The target was a saccharopine dehydrogenase NADP-binding domain-containing protein from Enterobacterales, possibly represented here by just one domain.

Target sequence: MKTILIYGAAGYTGRMITAQATIAGLNIIVAGRKEQPLAALAKSLDVGMRVFSLEDKGEVIRQLKGVSVVLNCAGPFAGTAESLMSACIAQGIHYLDITAEINVYRLAESLGIWLRGLAAC

Its binding site comprised a β-strand edge, flanking loops and a largely nonpolar surface of sheet and helix. The starting design was a 65-residue minibinder.

Starting sequence: MDDEEEREVEEAAEKLKKELEESAKKGEPFFFDFKGFLFRAFPSKDIEDFLKVLKLLLKFFSNFQ

The two are predicted to dock like this:
Amino acid sequence: MKTILIYGAAGYTGRMITAQATIAGLNIIVAGRKEQPLAALAKSLDVGMRVFSLEDKGEVIRQLKGVSVVLNCAGPFAGTAESLMSACIAQGIHYLDITAEINVYRLAESLGIWLRGLAAC
Amino acid sequence: MDDEEEREVEEAAEKLKKELEESAKKGEPFFFDFKGFLFRAFPSKDIEDFLKVLKLLLKFFSNFQ
């Protein structure tokens, strides 16, 4: 069973996604910057945890050892997503995040920056 | 989750599977929209585990309204 790391799992959206992932039987490690809320979540769901910030790229690479998929639920995403995504690309790890709400999406549309998934709208 | 939402999730996942495979070959990120949220994906080789996570997210956000 491959390991899925959820970064920002102790946040509002991350908590709910993590809970559903465990119900679906996925092998989850919860991750985030702050130990206290993360430890409580990990204990309640009986899953592993990794506490690390994203500022040290070498540490991020080390902390993603053995991970197949990274789901980034942390926001706001600018500098933090880049660090996590770069480490995933370097190690052949799948990366997925929730990068914006619809308002940002509509602004991008008005500037002619369309994305593949947007054609259905 | 009702039958319509479940079908919508499966249809969205099927469309995205093809784009994920293309993105993995190109080594480029791609973006997609679902239920008012913008997602970014950078898949690697062997997307089966990635599709499991993707479907989980689509199910979650199909109920978020």

The binder's second strand paired with the target backbone around Tyr95 and Asp97, the following loop met target His94, and the second helix lay across target Ile4, Ile17, Val69 and Leu96. All structures and changes in binding described here were computed, not measured. Each mutant was made from the best design so far, called the reference, and compared with it.

The first mutant had serine in place of Lys45, a binder loop residue whose backbone hydrogen-bonded to target His94. Predicted binding was essentially unchanged, and the reference stayed. Serine kept the bond, which presumably had little need of the lysine side chain.

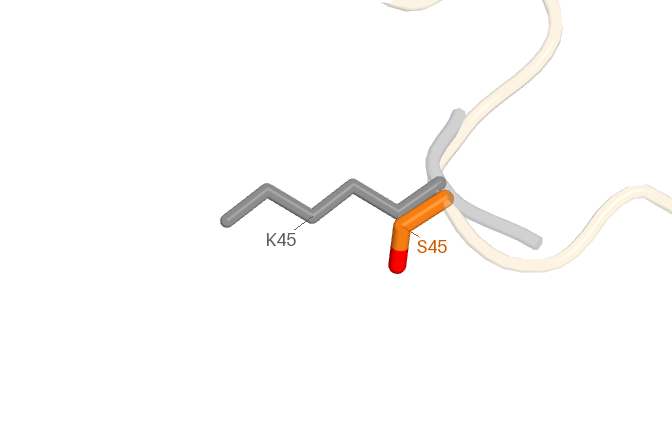
Serine in place of binder Lys45, with the old side chain gray and the new one orange; target residues, otherwise blue, are too distant to appear. The close-ups each come from a single predicted structure, whose polar contacts are dashed; the text counts only contacts that most of the models share.

Two mutations in the second helix followed: glutamate in place of Lys52, which touched target Leu26, and phenylalanine in place of Leu56, which lay against target Gln20 and Ala21. The mutant ranked higher and became the reference. Glu52 still touched Leu26, while Phe56 kept the leucine's partners and added target Ile17, Ala24 and Leu26. The broader ring probably covered this mostly nonpolar patch more fully, although this comparison could not separate the two mutations.

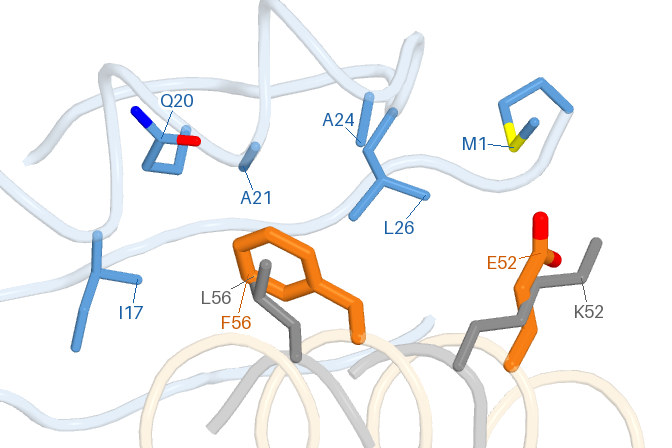
Glutamate in place of binder Lys52 and phenylalanine in place of Leu56, with target Ile17, Gln20, Ala21, Ala24 and Leu26.

Arginine in place of Lys25 altered a position in the binder's first helix that had no persistent contact with the target. The mutant ranked about level with the reference and was set aside. Arginine found no lasting partner either, as suited a conservative exchange outside the interface.

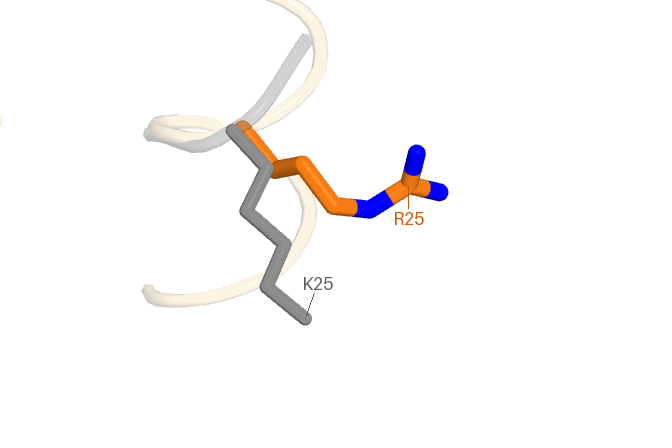
Arginine in place of binder Lys25, with no target residue near enough to show.

Tyrosine in place of Phe50 added a hydroxyl to a binder ring resting on target His94 and Leu96. Predicted binding was weaker, so phenylalanine stayed. Tyr50 preserved those contacts and hydrogen-bonded to the backbone of target Tyr95. A hydroxyl must shed water to enter an interface, and the new bond may not have repaid that cost.

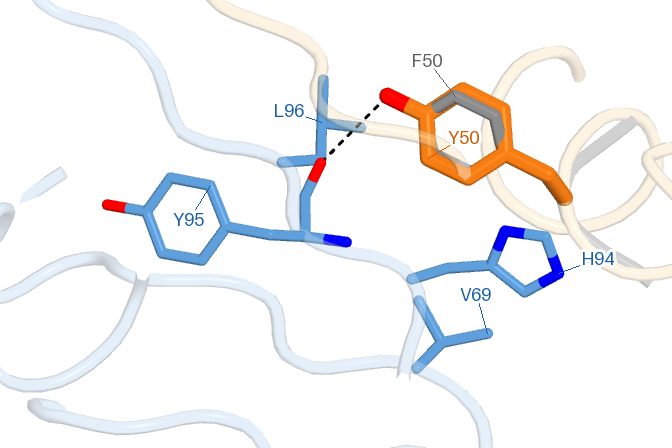
Tyrosine in place of binder Phe50, among target Val69, His94, Tyr95 and Leu96.

The next mutant carried tyrosine in place of Phe56 and lysine in place of Leu57. The former had covered the patch around target Ala21, and the latter had touched target Ile17, Leu71 and Leu96. It ranked far lower and was discarded. The binder could not be placed reliably, so its new contacts were unknown. Burying a charge among the leucine's hydrocarbon partners was a plausible cause, though the added hydroxyl may also have contributed.

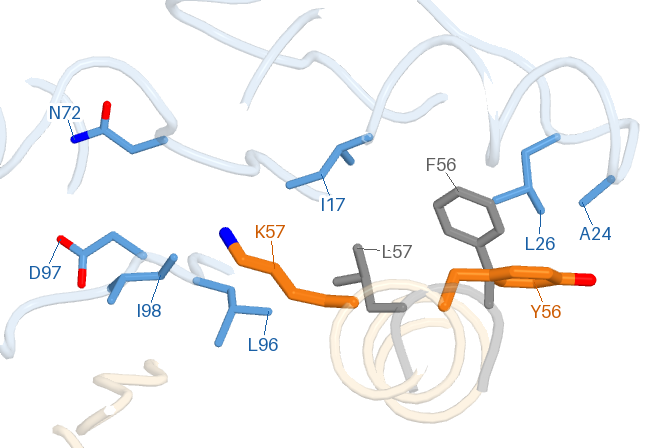
Tyrosine in place of binder Phe56 and lysine in place of Leu57, drawn with target Ile17, Ala24, Leu26 and Leu96.

Phenylalanine in place of Ala41, a second-strand residue that grazed target Tyr95 and Leu96, was combined with tryptophan in place of Phe60, a second-helix residue lying on target Met16, Ile17 and Gln20. The modelled interface deteriorated, and neither was kept. Phe41 met Leu96 and Trp60 retained the old ring's partners, but binder Leu57 lost target Leu71. Extra bulk at either position may have disturbed the seating of the helix.

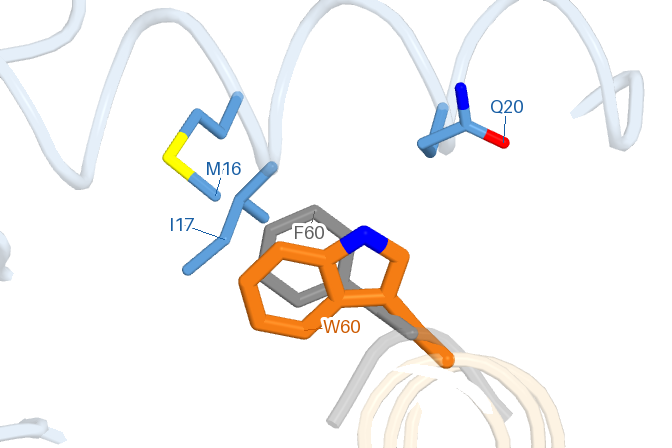
Tryptophan in place of binder Phe60, beside target Met16, Ile17 and Gln20.

Another mutant had alanine in place of Leu38, whose backbone paired with target Thr99, and methionine in place of Phe64, which touched target Met16 from the end of the second helix. It was predicted to bind better and became the reference. The binder shifted: Ala38 kept the backbone pairing and touched target Tyr105, while Met64 only brushed Met16. Binder Arg40 and Leu54 gained contact with target Met85 and Leu96, respectively. The benefit may have come from this resettling, which could not be assigned to either mutation alone.

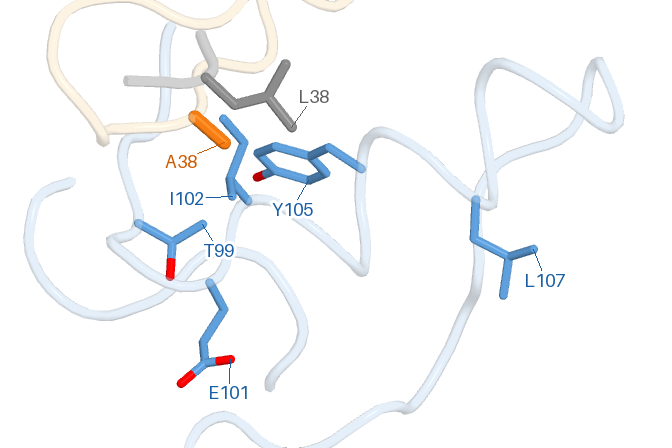
Alanine in place of binder Leu38, near target Thr99, Ile102 and Tyr105.

Valine in place of Ala38, the strand residue beside target Thr99 and Tyr105, came with glutamine in place of Val53, a helix residue seated on target Ile4 and Val69. Predicted binding was much weaker, and the reference stood. In a shifted pose, Val38 kept its backbone bond but traded Tyr105 for target Ala100, and Gln53 traded Ile4 for target Lys2. Hydrogen bonds from the binder's loop also rearranged. A polar amide probably suited the valine's nonpolar seat poorly, though branching at position 38 may have mattered too.

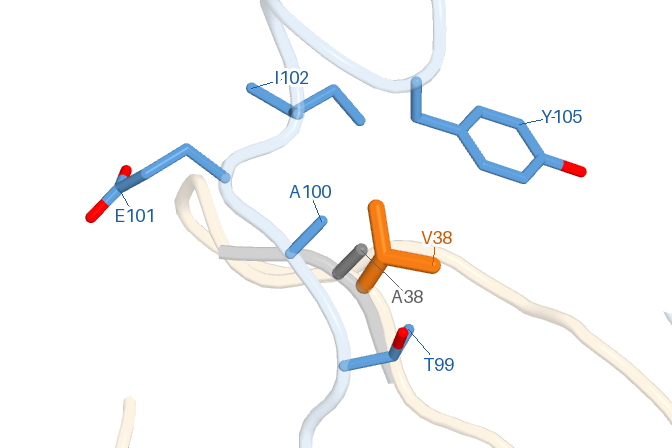
Valine in place of binder Ala38, near target Thr99, Ala100, Ile102 and Tyr105.

Leucine in place of Phe56 removed the binder ring that spanned target Ile17, Gln20, Ala21, Ala24 and Leu26. This mutant ranked lower and was dropped. Of those partners, leucine held only Leu26. Because this reversion was made alone, it showed that the predictions preferred phenylalanine here, probably for its wider reach.

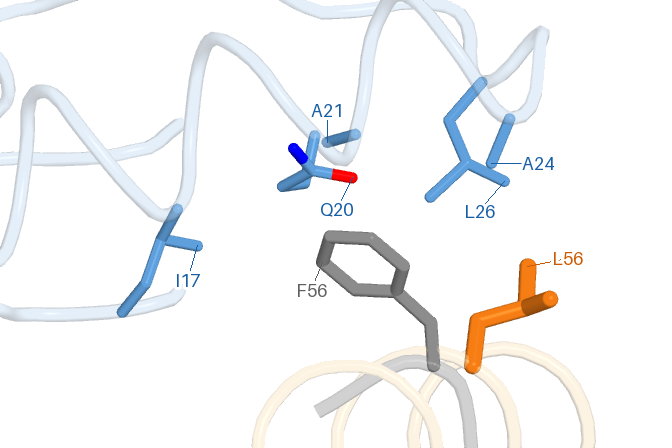
Leucine in place of binder Phe56, facing target Ile17, Gln20, Ala21, Ala24 and Leu26.

The binder's strands then received glutamate in place of Asp33, which had no regular target partner, and phenylalanine in place of Arg40, which touched target Met85 and made both a salt bridge and a backbone bond with target Asp97. The modelled interface improved, and both mutations entered the reference. The pose shifted, and Glu33 just reached target Ile102. Phe40 gave up the salt bridge, kept the other contacts and added target Phe77, Tyr95 and Tyr105. Burying a ring among aromatic neighbours plausibly outweighed an ion pair that had to compete with water.

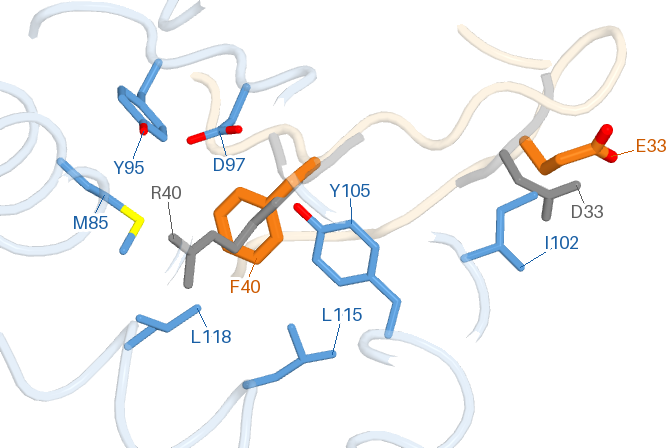
Phenylalanine in place of binder Arg40 and glutamate in place of Asp33, with target Met85, Tyr95, Asp97, Ile102 and Tyr105.

Arginine in place of Phe40, the ring in that aromatic cluster, was paired with glutamine in place of Ser44, a loop residue that touched and hydrogen-bonded to target Gly92 and His94. The pair was expected to hurt binding and was not retained. Arg40 formed salt bridges with target Glu82 and Asp97 but lost the aromatic partners. Gln44 gained target Ile93 and lost the bond to Gly92. The ion pairs apparently could not make up for these losses.

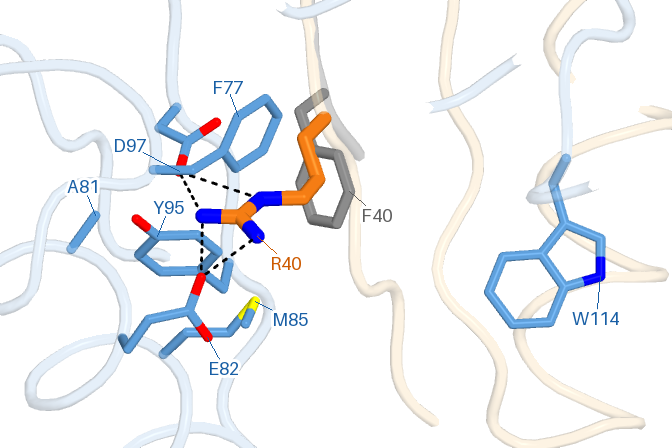
Arginine in place of binder Phe40, among target Phe77, Glu82, Met85, Tyr95 and Asp97.

Lysine in place of Ala38, which by then touched target Ile102 and Tyr105, was next combined with arginine in place of Phe40 in the aromatic cluster. The mutant was predicted to bind worse, leaving the reference unchanged. The binder moved, and Lys38 bonded to the backbone of target Thr99 but left Tyr105. Arg40 again exchanged aromatic packing for salt bridges, a likely part of the penalty.

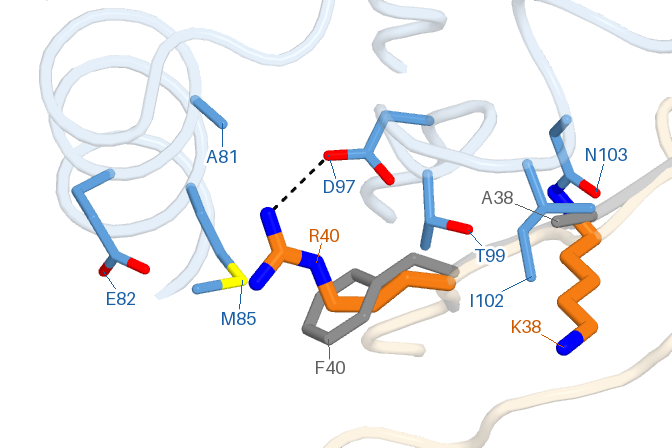
Lysine in place of binder Ala38 and arginine in place of Phe40, with the old binder overlaid on the new pose near target Glu82, Asp97, Thr99 and Ile102.

Threonine in place of Ser62 added a methyl group late in the second helix, at a position without sustained target contact. Predicted binding was stronger, and this mutant became the reference. Thr62 also stayed clear of the target. Elsewhere, binder Phe30, Phe31 and Phe39 gained target Arg116, Leu107 and Leu96, respectively, while binder Phe61 lost target Ile17. The contacts did not explain how the mutation acted.

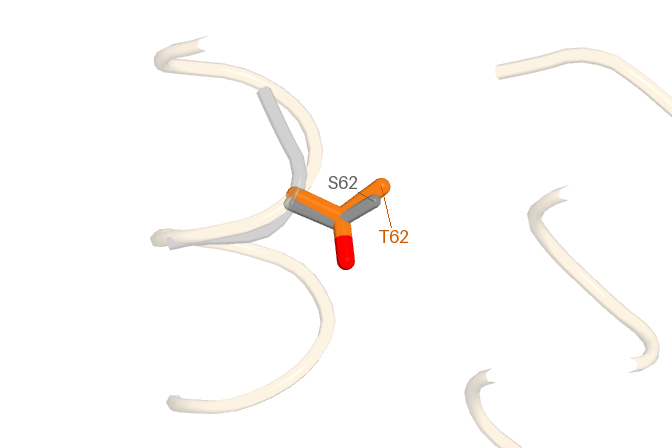
Threonine in place of binder Ser62, with no target residue within drawing range.

Arginine in place of Phe37, a strand residue then lacking a stable target partner, accompanied glutamine in place of Ser44, the loop residue on target Gly92 and His94. The ranking hardly moved, and neither was adopted. Arg37 skimmed target Ile98, and Gln44 again exchanged the Gly92 hydrogen bond for contact with target Ile93. Both positions seemed tolerant, unless opposing effects had cancelled.

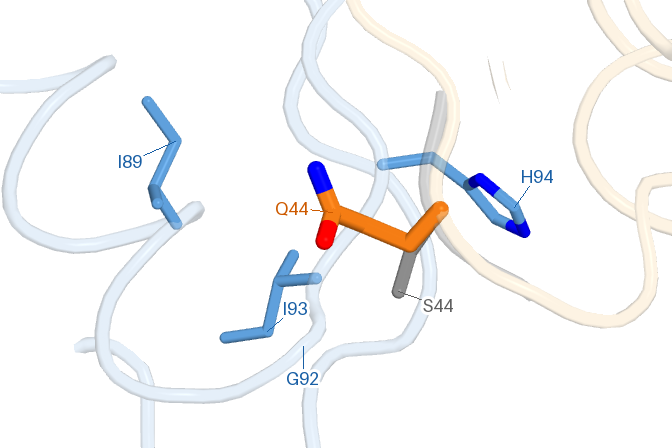
Glutamine in place of binder Ser44, beside target Ile89, Gly92, Ile93 and His94.

Lysine in place of Ala38 and arginine in place of Phe40 were then applied to the Thr62 reference. Here the alanine touched target Ala100, and the ring met target Phe77, Met85, Tyr95, Asp97 and Ile113. The mutant ranked lower and was set aside. As the pose shifted, Lys38 paired with the backbone of target Thr99, and Arg40 formed a salt bridge with Asp97. Lost packing against Phe77, Tyr95 and Ile113, along with contacts lost by binder Phe30 and Phe31, probably outweighed these polar gains.

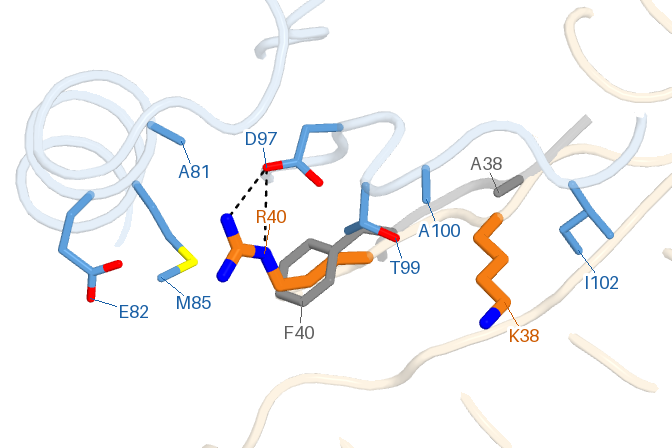
Lysine in place of binder Ala38 and arginine in place of Phe40, with target Met85, Asp97, Thr99 and Ala100.

The same reference received arginine in place of Phe40, beside target Phe77 and Tyr95, and glutamine in place of Ser44, beside target Gly92 and His94. The modelled interface deteriorated, and both were dropped. Arg40 made the Asp97 salt bridge and touched target Tyr105, but lost target Phe77, Tyr95 and Ile113. Gln44 behaved as before. Since the glutamine had been tolerated alongside Arg37, the change at position 40 was the likelier cause.

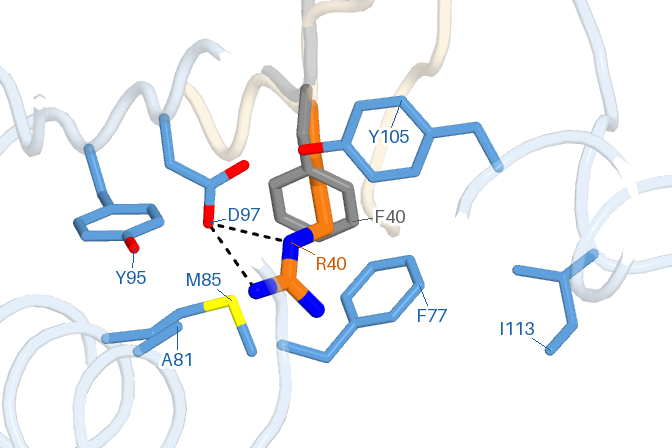
Arginine in place of binder Phe40, among target Phe77, Met85, Tyr95, Asp97, Tyr105 and Ile113.

Arginine in place of Phe40, in the same aromatic cluster, was also joined by alanine in place of Phe42, which lay on target Met85 and Ile89 and paired with the backbone of target Tyr95. Predicted binding was weaker, and the reference held. Ala42 kept those contacts, while Arg40 bridged to target Glu82 and Asp97 and left the aromatic partners. Removing both rings probably buried less nonpolar surface, though their shares could not be separated.

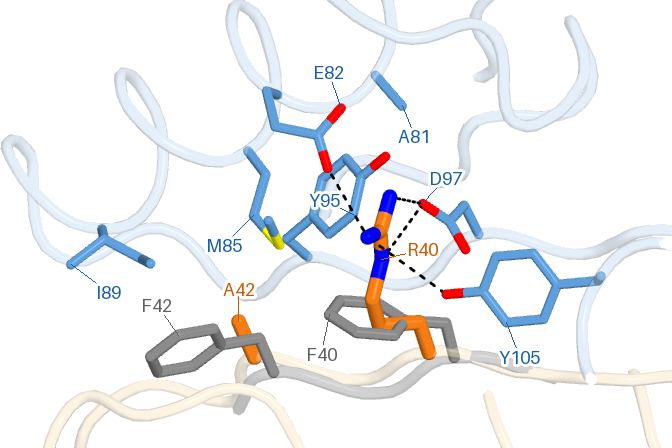
Arginine in place of binder Phe40 and alanine in place of Phe42, with target Glu82, Met85, Ile89, Tyr95 and Asp97.

The best design overall was therefore the reference carrying Glu33, Ala38, Phe40, Glu52, Phe56, Thr62 and Met64. It ranked far higher than the starting design, and its interface was predicted with confidence.

Final sequence: MDDEEEREVEEAAEKLKKELEESAKKGEPFFFEFKGFAFFAFPSKDIEDFLEVLKFLLKFFTNMQ

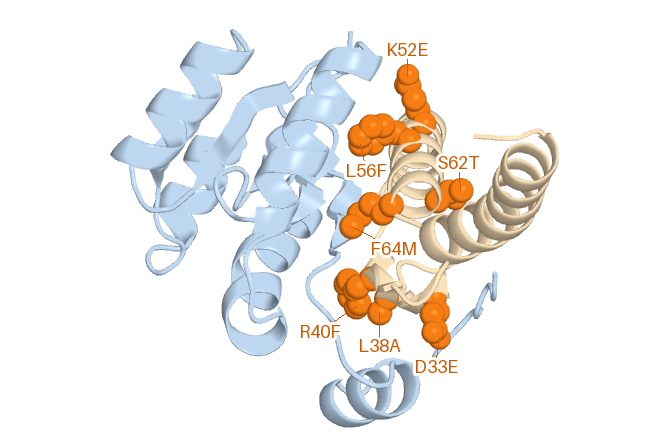
The final complex, with the target pale blue, the binder pale orange and the side chains that differ from the start as orange spheres.

Against this target, the predictions favored a paired strand flanked by broad nonpolar packing. Binder positions 40 and 42 supplied backbone bonds to target Asp97 and Tyr95, and the loop at 44 to 46 held target His94 largely through its backbone. Designs with phenylalanine at 40, against target Phe77, Met85 and Tyr95, consistently outranked those with arginine, although that exchange was never made alone. The favored design also kept a ring at 42, a small side chain at 38, and Phe31 against target Phe77, Val104 and Leu107.

Along the second helix, the clearest preferences were for phenylalanine over leucine at 56 and over tyrosine at 50. Aliphatic Val53 and Leu57, together with Phe60, completed that face. On the evidence of paired mutations, the changes to avoid were polar or charged groups at 53 and 57 and added bulk at 41 and 60. Binder positions 25 and 45 tolerated the substitutions tried, whereas at the nonpolar positions an extra hydrogen bond or salt bridge was no assurance of stronger predicted binding.